Side-chain replacements in a minibinder against a ferric uptake regulator family protein

We start with a 67-residue minibinder whose three helices lie against a largely helical surface of its target, a ferric uptake regulator family protein.

The starting design: PPPPNWSPEMKALARSILRRMEEREARGEPDPDAERAKLLGDGDDADAGNEEANRRAFRSFLLWVLQ

The target: MDIHSHQQALDAYENVLEHLREKHIRITETRKAIISYMIQSTEHPSADKIYRDLQPNFPNMSLATVYNNLKVLVDEGFVSELKISNDLTTYYDFMGHQHVNVVCEICGKIADFMDVDVMDIAKEAHEQTGYKVTRIPVIAYGICPDCQAKDQSDF

Folding the sequences together gives this model.
């Protein structure tokens, strides 16, 4: 998986730009920076984290600009919003490769499970509803190993 | 402040984008996306009138990733 990811990251970046061109959405340097950040990040950043990382090099960029650009990427299907129970912060996940976010219900720790094939789900959804399925975000909730160990040791 | 420890794969993207920016500049070619943005007419206020400064900022960010 990871030995292909630098070519995949470049392909993902160009695919996002080409999609925006086809939709006649402006492609500015600020938008390119946020796209590249999302593709390059191995984390699930909040908008505030993105802003803090970009702001030293983009001193005129506002947090509102970050939110507006994230909204475009979410609306166009390239980024998903991750909302974790007991956490009011929204985190963002680039959808370049299908994967599952696994969220700990106790501590909020997130792990990624890669190499998930959702094609059967998309096909069945199309067959049953007639909808053209454009995205299937997958979030699993559970209890991480550390929290499992704490439950056993509380006594 | 020092940059995050980006993975080699992530740094490769930054390197590729920088290379394409430098090649376009060396050929004296305008950025085609900037040219399309002029034709579209609508834009974010944060980006208006500062495209050259934002290009320098983007380059600086990519170089920061590569540290």

The binder's first helix rests along the target's N-terminal helix, the second meets the region around target Arg21 and Arg26, and the third reaches from target Glu29 to target Phe58. The structures are computed rather than measured, as is every verdict on whether a change strengthens, weakens or maintains binding. Each variant is built on the best design so far, the baseline, and replaced residues always belong to the binder.

We begin with alanine in place of Asp31, isoleucine in place of Arg55 and threonine in place of Ser60. The originals touch target Lys32, Glu29 and Asn57, respectively. Predicted binding is reduced. Ala31 loses the salt bridge to the lysine and the other two only graze their partners, so any of the three may contribute.

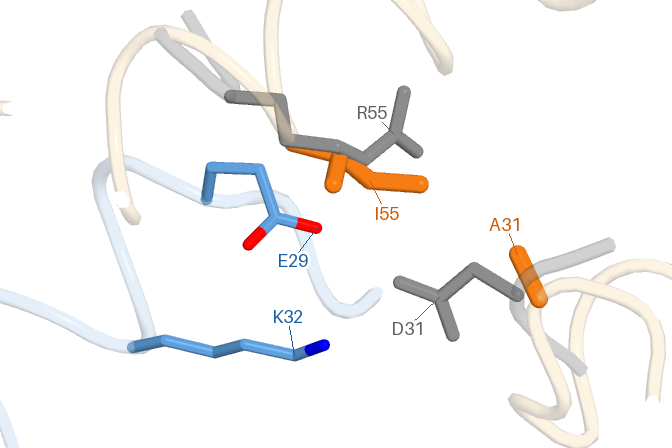
Alanine in place of Asp31 and isoleucine in place of Arg55 near target Glu29 and Lys32, with old side chains gray, new ones orange and target residues blue. Throughout, dashed lines are the polar contacts of just the one model drawn; the text follows the consensus of the predictions, so the two can differ.

Next comes phenylalanine in place of Met10, which rests on target Gln40, with alanine in place of Ser60, which rests on target Asn57. This variant is inferior by the score. Phe10 adds target Ser36 and Tyr37, but binder Trp6 loses target Gln40 and Ser41, and Ala60 hardly reaches the asparagine. Perhaps the two rings compete for space.

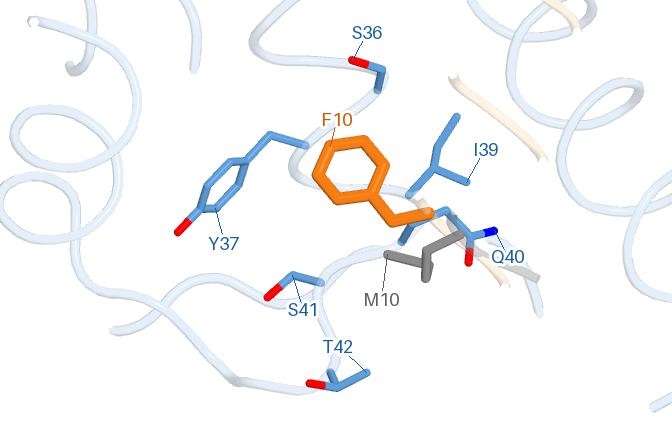
Phenylalanine in place of Met10, near target Ser36, Tyr37 and Gln40.

Now take leucine in place of Phe58 and arginine in place of Trp64. The phenylalanine lies against target Lys32, Ala33 and Phe58, while the tryptophan brushes target Asp53 and Asn57. Predicted binding is improved, and both replacements enter the baseline. Leu58 keeps the ring's partners and adds target Glu29. Arg64 hydrogen-bonds to target Asn57 and the backbone of target Asp53, suggesting that a flexible donor suits this polar edge, though the credit cannot be divided.

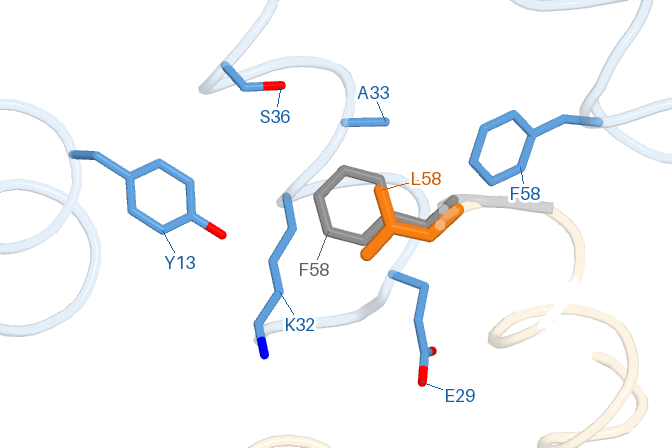
Leucine in place of binder Phe58, near target Glu29, Lys32, Ala33 and Phe58.

Consider isoleucine in place of Leu40, lysine in place of Leu58 and methionine in place of Arg64. Leu40 sits on target His24 and Arg26, and the others make the contacts just described. The combination is predicted to be very harmful, and no reliable binding arrangement emerges. Plausibly, lysine brings charge onto a nonpolar patch, while methionine cannot supply arginine's hydrogen bonds.

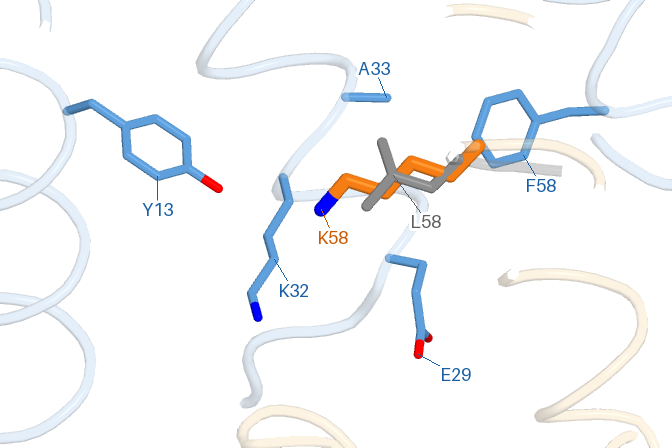
Lysine in place of Leu58, with the variant laid onto the earlier design's pose, near target Lys32, Ala33 and Phe58.

Another variant puts leucine in place of Ala57 and methionine in place of Phe61. Both originals touch target Phe58, and Phe61 also meets target Leu54 and Asn57. Predicted binding is sharply reduced. The binder cannot be placed with confidence, so we can only infer crowding at 57 or a need for the flat ring at 61.

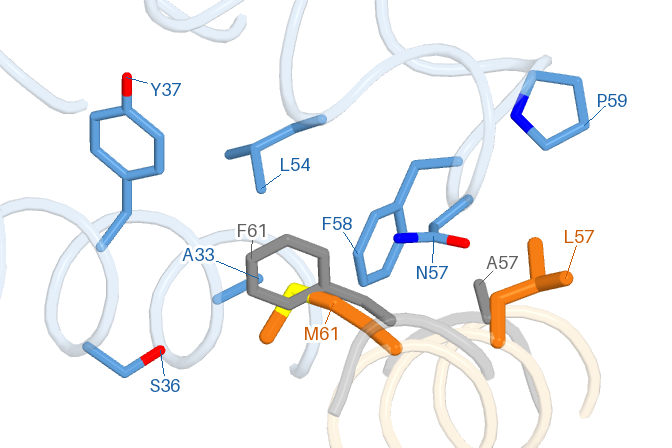
Methionine in place of Phe61 and leucine in place of Ala57, near target Leu54, Asn57 and Phe58.

What about glycine in place of Asp42 and methionine in place of Arg55? The old residues skim target Arg26 and Glu29, respectively. The pair is expected to hurt. Met55 settles against the glutamate and Gly42 stays marginal, while binder Trp6 loses a hydrogen bond to target Gln40. The local contacts offer no clear explanation.

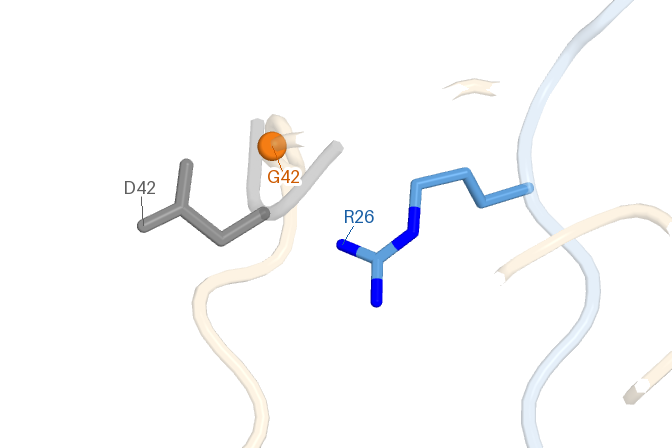
Glycine in place of Asp42, beside target Arg26.

We turn to tryptophan in place of Asp33 and asparagine in place of Asp47. Asp33 forms salt bridges with target Arg21 and Lys32, whereas Asp47 grazes target Thr65. The result is far inferior by the score. The binder shifts, with Trp33 lying against target Glu14, Leu17, Arg21 and Ile27 and hydrogen-bonding to target Glu18; Asn47 has no lasting partner. The added surface probably cannot repay two lost salt bridges.

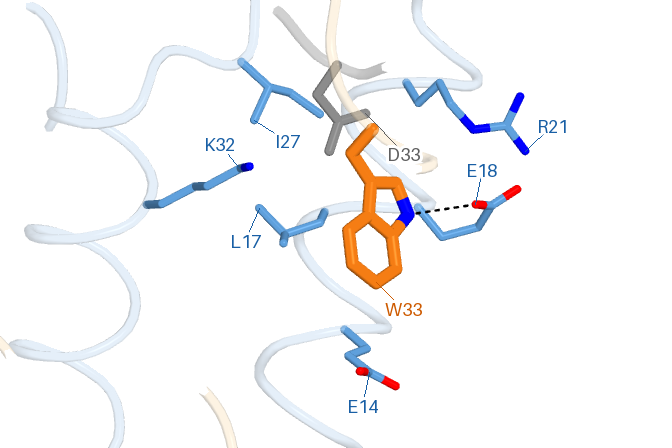
Tryptophan in place of Asp33, near target Glu18, Arg21, Ile27 and Lys32.

Here is glutamate in place of Ala37, which rests on target Arg26, with isoleucine in place of Glu51, which brushes target Glu29. Predicted binding is greatly reduced. Glu37 touches the arginine without forming a salt bridge, and Ile51 makes no stable contact. An unpaired charge may be costly, but the contacts hardly explain so large a drop.

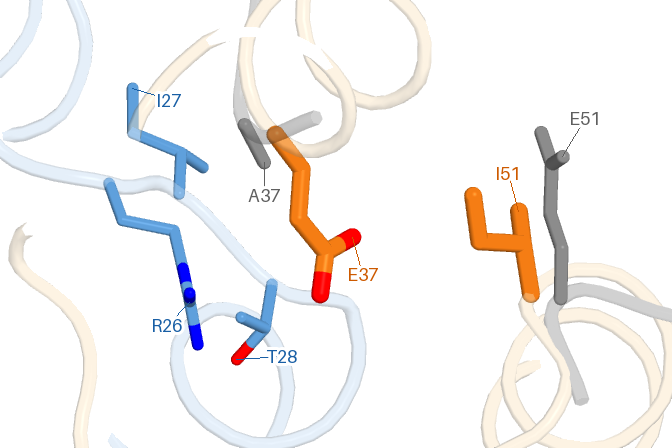
Glutamate in place of Ala37 and isoleucine in place of Glu51, with target Arg26, Ile27 and Thr28.

Now we have glutamine in place of Arg36, tyrosine in place of Leu40 and lysine in place of Leu58. Arg36 sits near the like-charged target Arg21, Leu40 on target His24 and Arg26, and Leu58 on the patch around target Ala33. This is expected to hurt badly, and the model finds no dependable pose. Lysine at 58 is again a suspect, though again it comes with a replacement at 40.

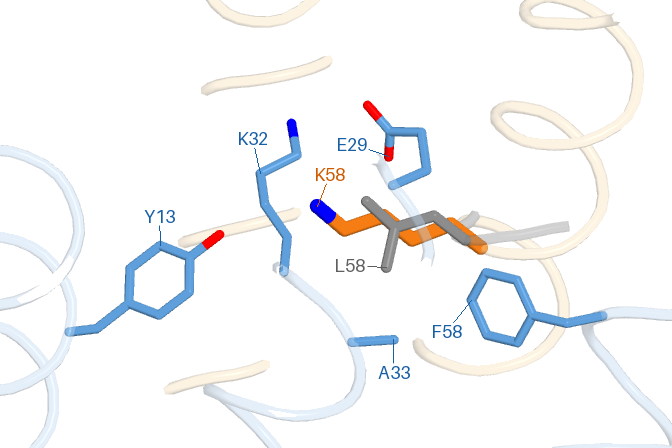
Lysine in place of Leu58, near target Glu29, Lys32, Ala33 and Phe58.

Suppose we put histidine in place of Trp6, tyrosine in place of Ala37 and histidine in place of Arg64. Trp6 touches target Ser36 and hydrogen-bonds to target Gln40, Ala37 meets target Arg26, and Arg64 bonds to target Asp53 and Asn57. The set is predicted to be severely harmful. With no trustworthy pose, we can only guess that the histidines fall short or the tyrosine is too bulky.

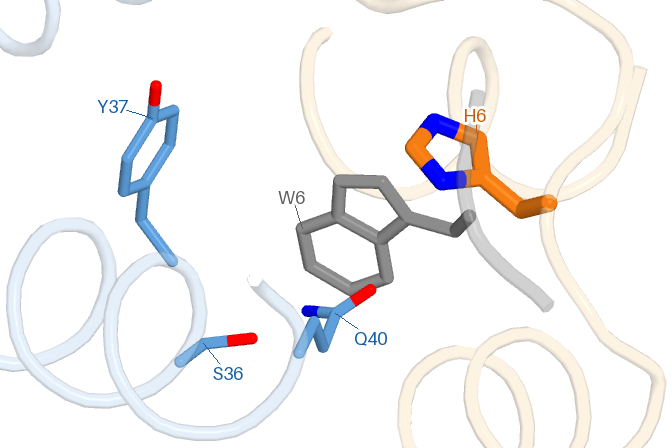
Histidine in place of Trp6, near target Ser36, Tyr37 and Gln40.

Then comes glutamine in place of Arg20, proline in place of Ala48 and tyrosine in place of Leu62. Arg20 forms a salt bridge with target Glu14, and the other two have no regular partner. This variant is superior by the score and becomes the baseline. Tyr62 lies against target Ser36 and hydrogen-bonds to it, Pro48 meets target Asn60, and binder Asp45 gains a salt bridge to target Arg31. Together these seem to outweigh the bridge that Gln20 gives up.

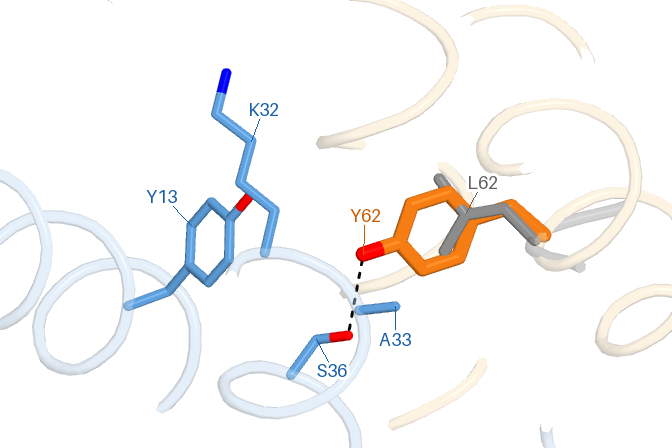
Tyrosine in place of Leu62, near target Tyr13, Ala33 and Ser36.

From there, take arginine in place of Glu51, which skims target Glu29, and asparagine in place of Phe61, which covers target Ala33, Leu54, Asn57 and Phe58. Predicted binding is strongly reduced. Arg51 remains peripheral, while Asn61 loses the alanine and leucine contacts. A small polar side chain probably leaves this hydrophobic site underfilled.

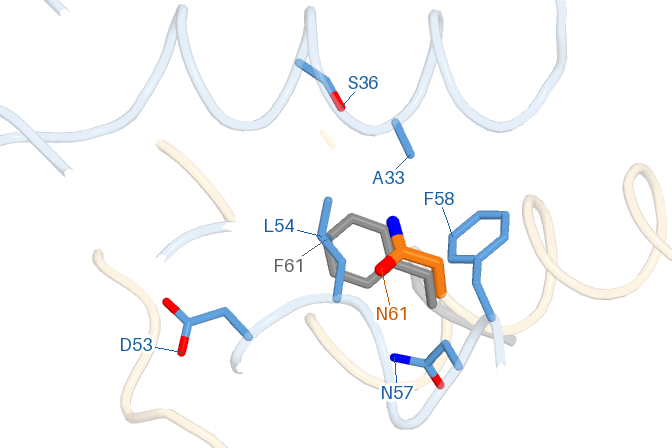
Asparagine in place of Phe61, near target Ala33, Leu54, Asn57 and Phe58.

Near the binder's N-terminus, we have phenylalanine in place of Trp6, isoleucine in place of Glu9 and phenylalanine in place of Met10. Trp6 touches target Ser36 and Gln40, Glu9 target Ser5, and Met10 target Ala9 and Gln40. These replacements are predicted to be harmful. Phe10 takes over the tryptophan's partners, but Phe6 disengages and Ile9 makes only glancing contact, which likely loosens this end of the interface.

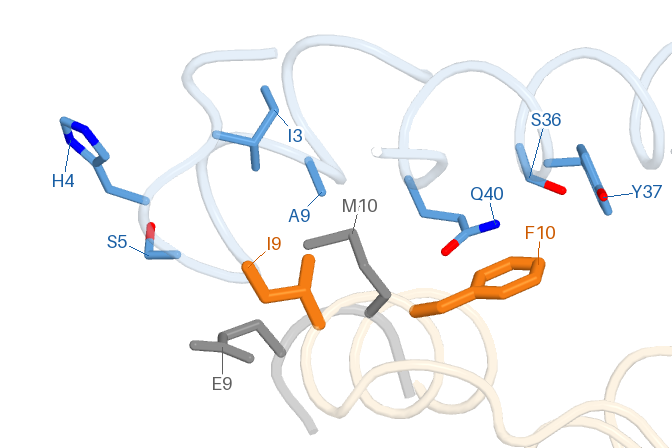
Phenylalanine in place of Met10 and isoleucine in place of Glu9, near target Ser5, Ala9, Ser36 and Gln40.

Next is aspartate in place of Ala34, which has no consistent contact, and leucine in place of Tyr62, which bonds to target Ser36. By the score, this is greatly inferior. Asp34 lands near the negative target Glu29, and Leu62 scarcely reaches the serine. Both repulsion and the missing hydrogen bond may matter.

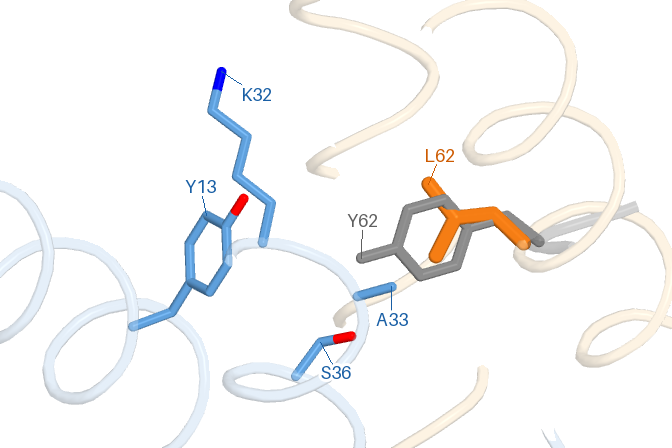
Leucine in place of Tyr62, near target Tyr13, Ala33 and Ser36.

Consider asparagine in place of Ala46, histidine in place of Arg55 and lysine in place of Phe61. Ala46 rests on target Arg26, Arg55 grazes target Glu29, and Phe61 occupies the site beside target Leu54. The trio is expected to hurt severely, and the binder's placement becomes uncertain. Charge in that hydrophobic site is a likely cause, consistent with the other variants lacking this ring.

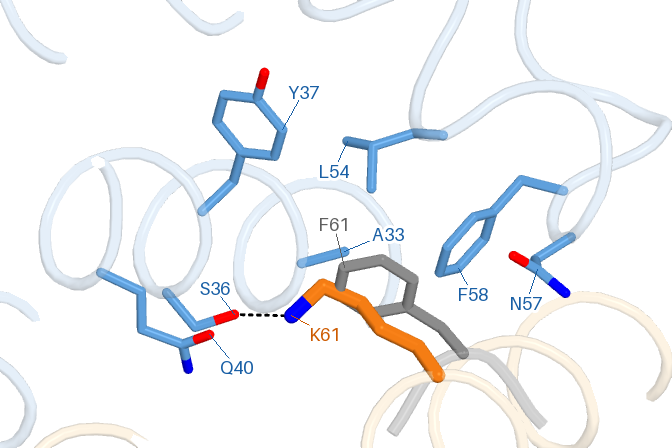
Lysine in place of Phe61, near target Ala33, Tyr37, Leu54 and Phe58.

What of tyrosine in place of Asp47, leucine in place of Pro48 and asparagine in place of Arg55? In this baseline Asp47 hydrogen-bonds to target Thr28, Thr30 and nearby backbone, Pro48 touches target Asn60, and Arg55 brushes target Glu29. Predicted binding is essentially unchanged, and the baseline stays. Tyr47 rests on target Thr30 and Asn60, Leu48 comes free, and Asn55 remains marginal. New packing and relief from repulsion with target Glu29 may offset the lost bonds.

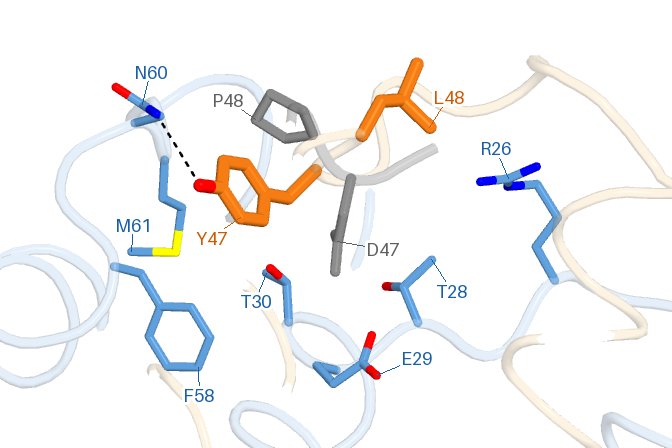
Tyrosine in place of Asp47 and leucine in place of Pro48, near target Thr28, Thr30 and Asn60.

Another variant carries asparagine in place of Glu9, glutamine in place of Met10 and phenylalanine in place of Asn54. Glu9 meets target Ser5, Met10 target Ala9 and Gln40, and Asn54 target Glu29. Predicted binding is much reduced. Asn9 hydrogen-bonds to target His6 and the backbone of target His4, Gln10 bonds to the backbone of target Gln40, and Phe54 keeps the glutamate contact. Polar groups must shed water to make such bonds, so these may not repay methionine's lost packing.

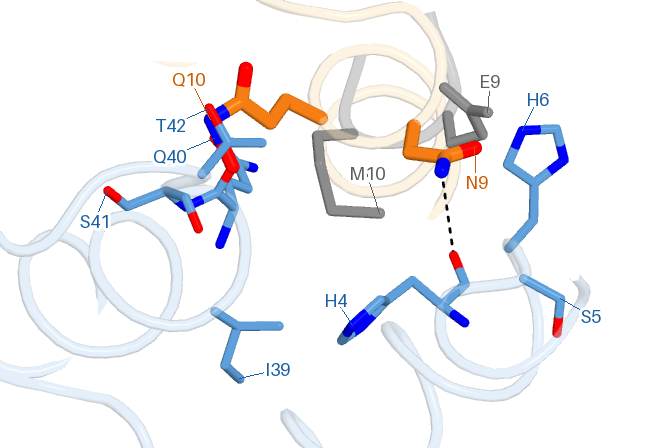
Glutamine in place of Met10 and asparagine in place of Glu9, near target His4, His6 and Gln40.

Now take phenylalanine in place of Leu40, which lies on target Arg26, and glutamine in place of Leu58, which touches target Glu29, Lys32, Ala33 and Phe58. The pair is predicted to be very harmful. Phe40 retains the arginine, but Gln58 keeps only the glutamate, suggesting again that position 58 needs a nonpolar side chain.

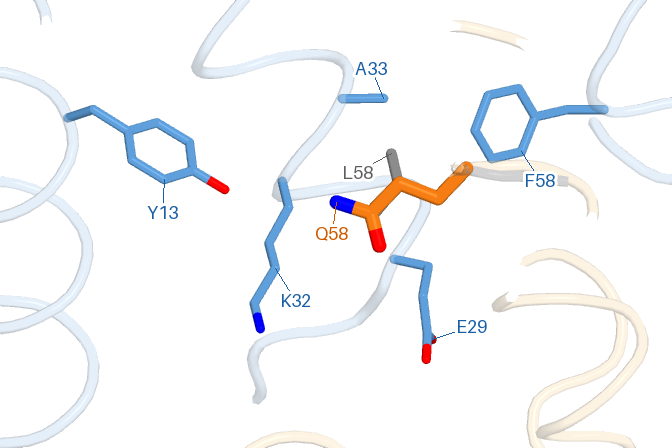
Glutamine in place of Leu58, near target Glu29, Lys32, Ala33 and Phe58.

We also have glutamine in place of Trp6, which sits on target Ser36 and Gln40, with methionine in place of Leu40, which sits on target Arg26. This variant is far inferior by the score. Met40 spreads across target His24, Ile25 and Arg26, while Gln6 holds no partner. Losing the large ring plausibly dominates, though neither replacement is tested alone.

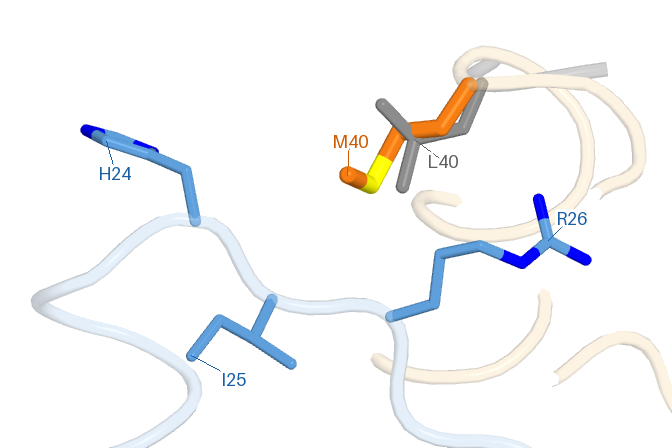
Methionine in place of Leu40, beside target His24, Ile25 and Arg26.

The best design overall therefore carries Gln20, Pro48, Leu58, Tyr62 and Arg64. Its predicted binding is greatly improved over the start, and its interface is modelled with confidence.

Its sequence: PPPPNWSPEMKALARSILRQMEEREARGEPDPDAERAKLLGDGDDADPGNEEANRRALRSFYLRVLQ

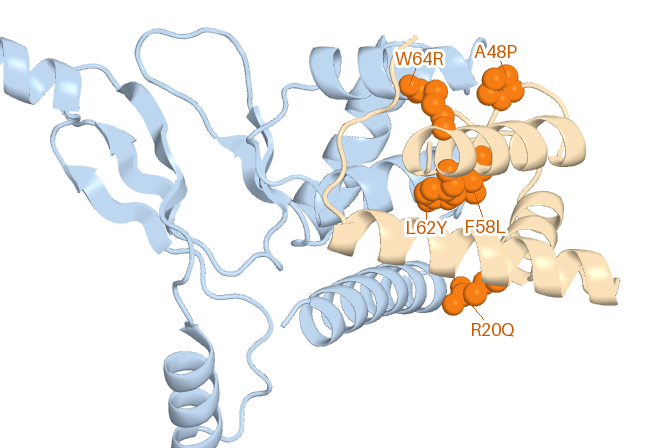
The whole final complex, with the target pale blue, the binder pale orange and side chains that differ from the start as orange spheres.

So what does this target want? Because replacements always come in groups, lessons about single positions remain inferences. The predictions favor a nonpolar center on the binder's third helix, with small Ala57, Leu58 and aromatic Phe61 covering target Ala33, Leu54 and Phe58. Beside it they favor hydrogen-bonding side chains with reach: Tyr62 for target Ser36, and Arg64 for target Asp53 and Asn57.

They also favor keeping binder Trp6 and Met10 against target Gln40, binder Ala37 and Leu40 against target Arg26, and aspartates at binder positions 31, 33 and 45 facing the target's arginines and lysine. Binder positions 47 and 48 look more forgiving, and the salt bridge from position 20 appears dispensable. The predictions argue against charged or polar side chains at binder positions 58 and 61, smaller ones at 6, bulk at 33, and new acids at 34 or 37, where they find no salt bridge.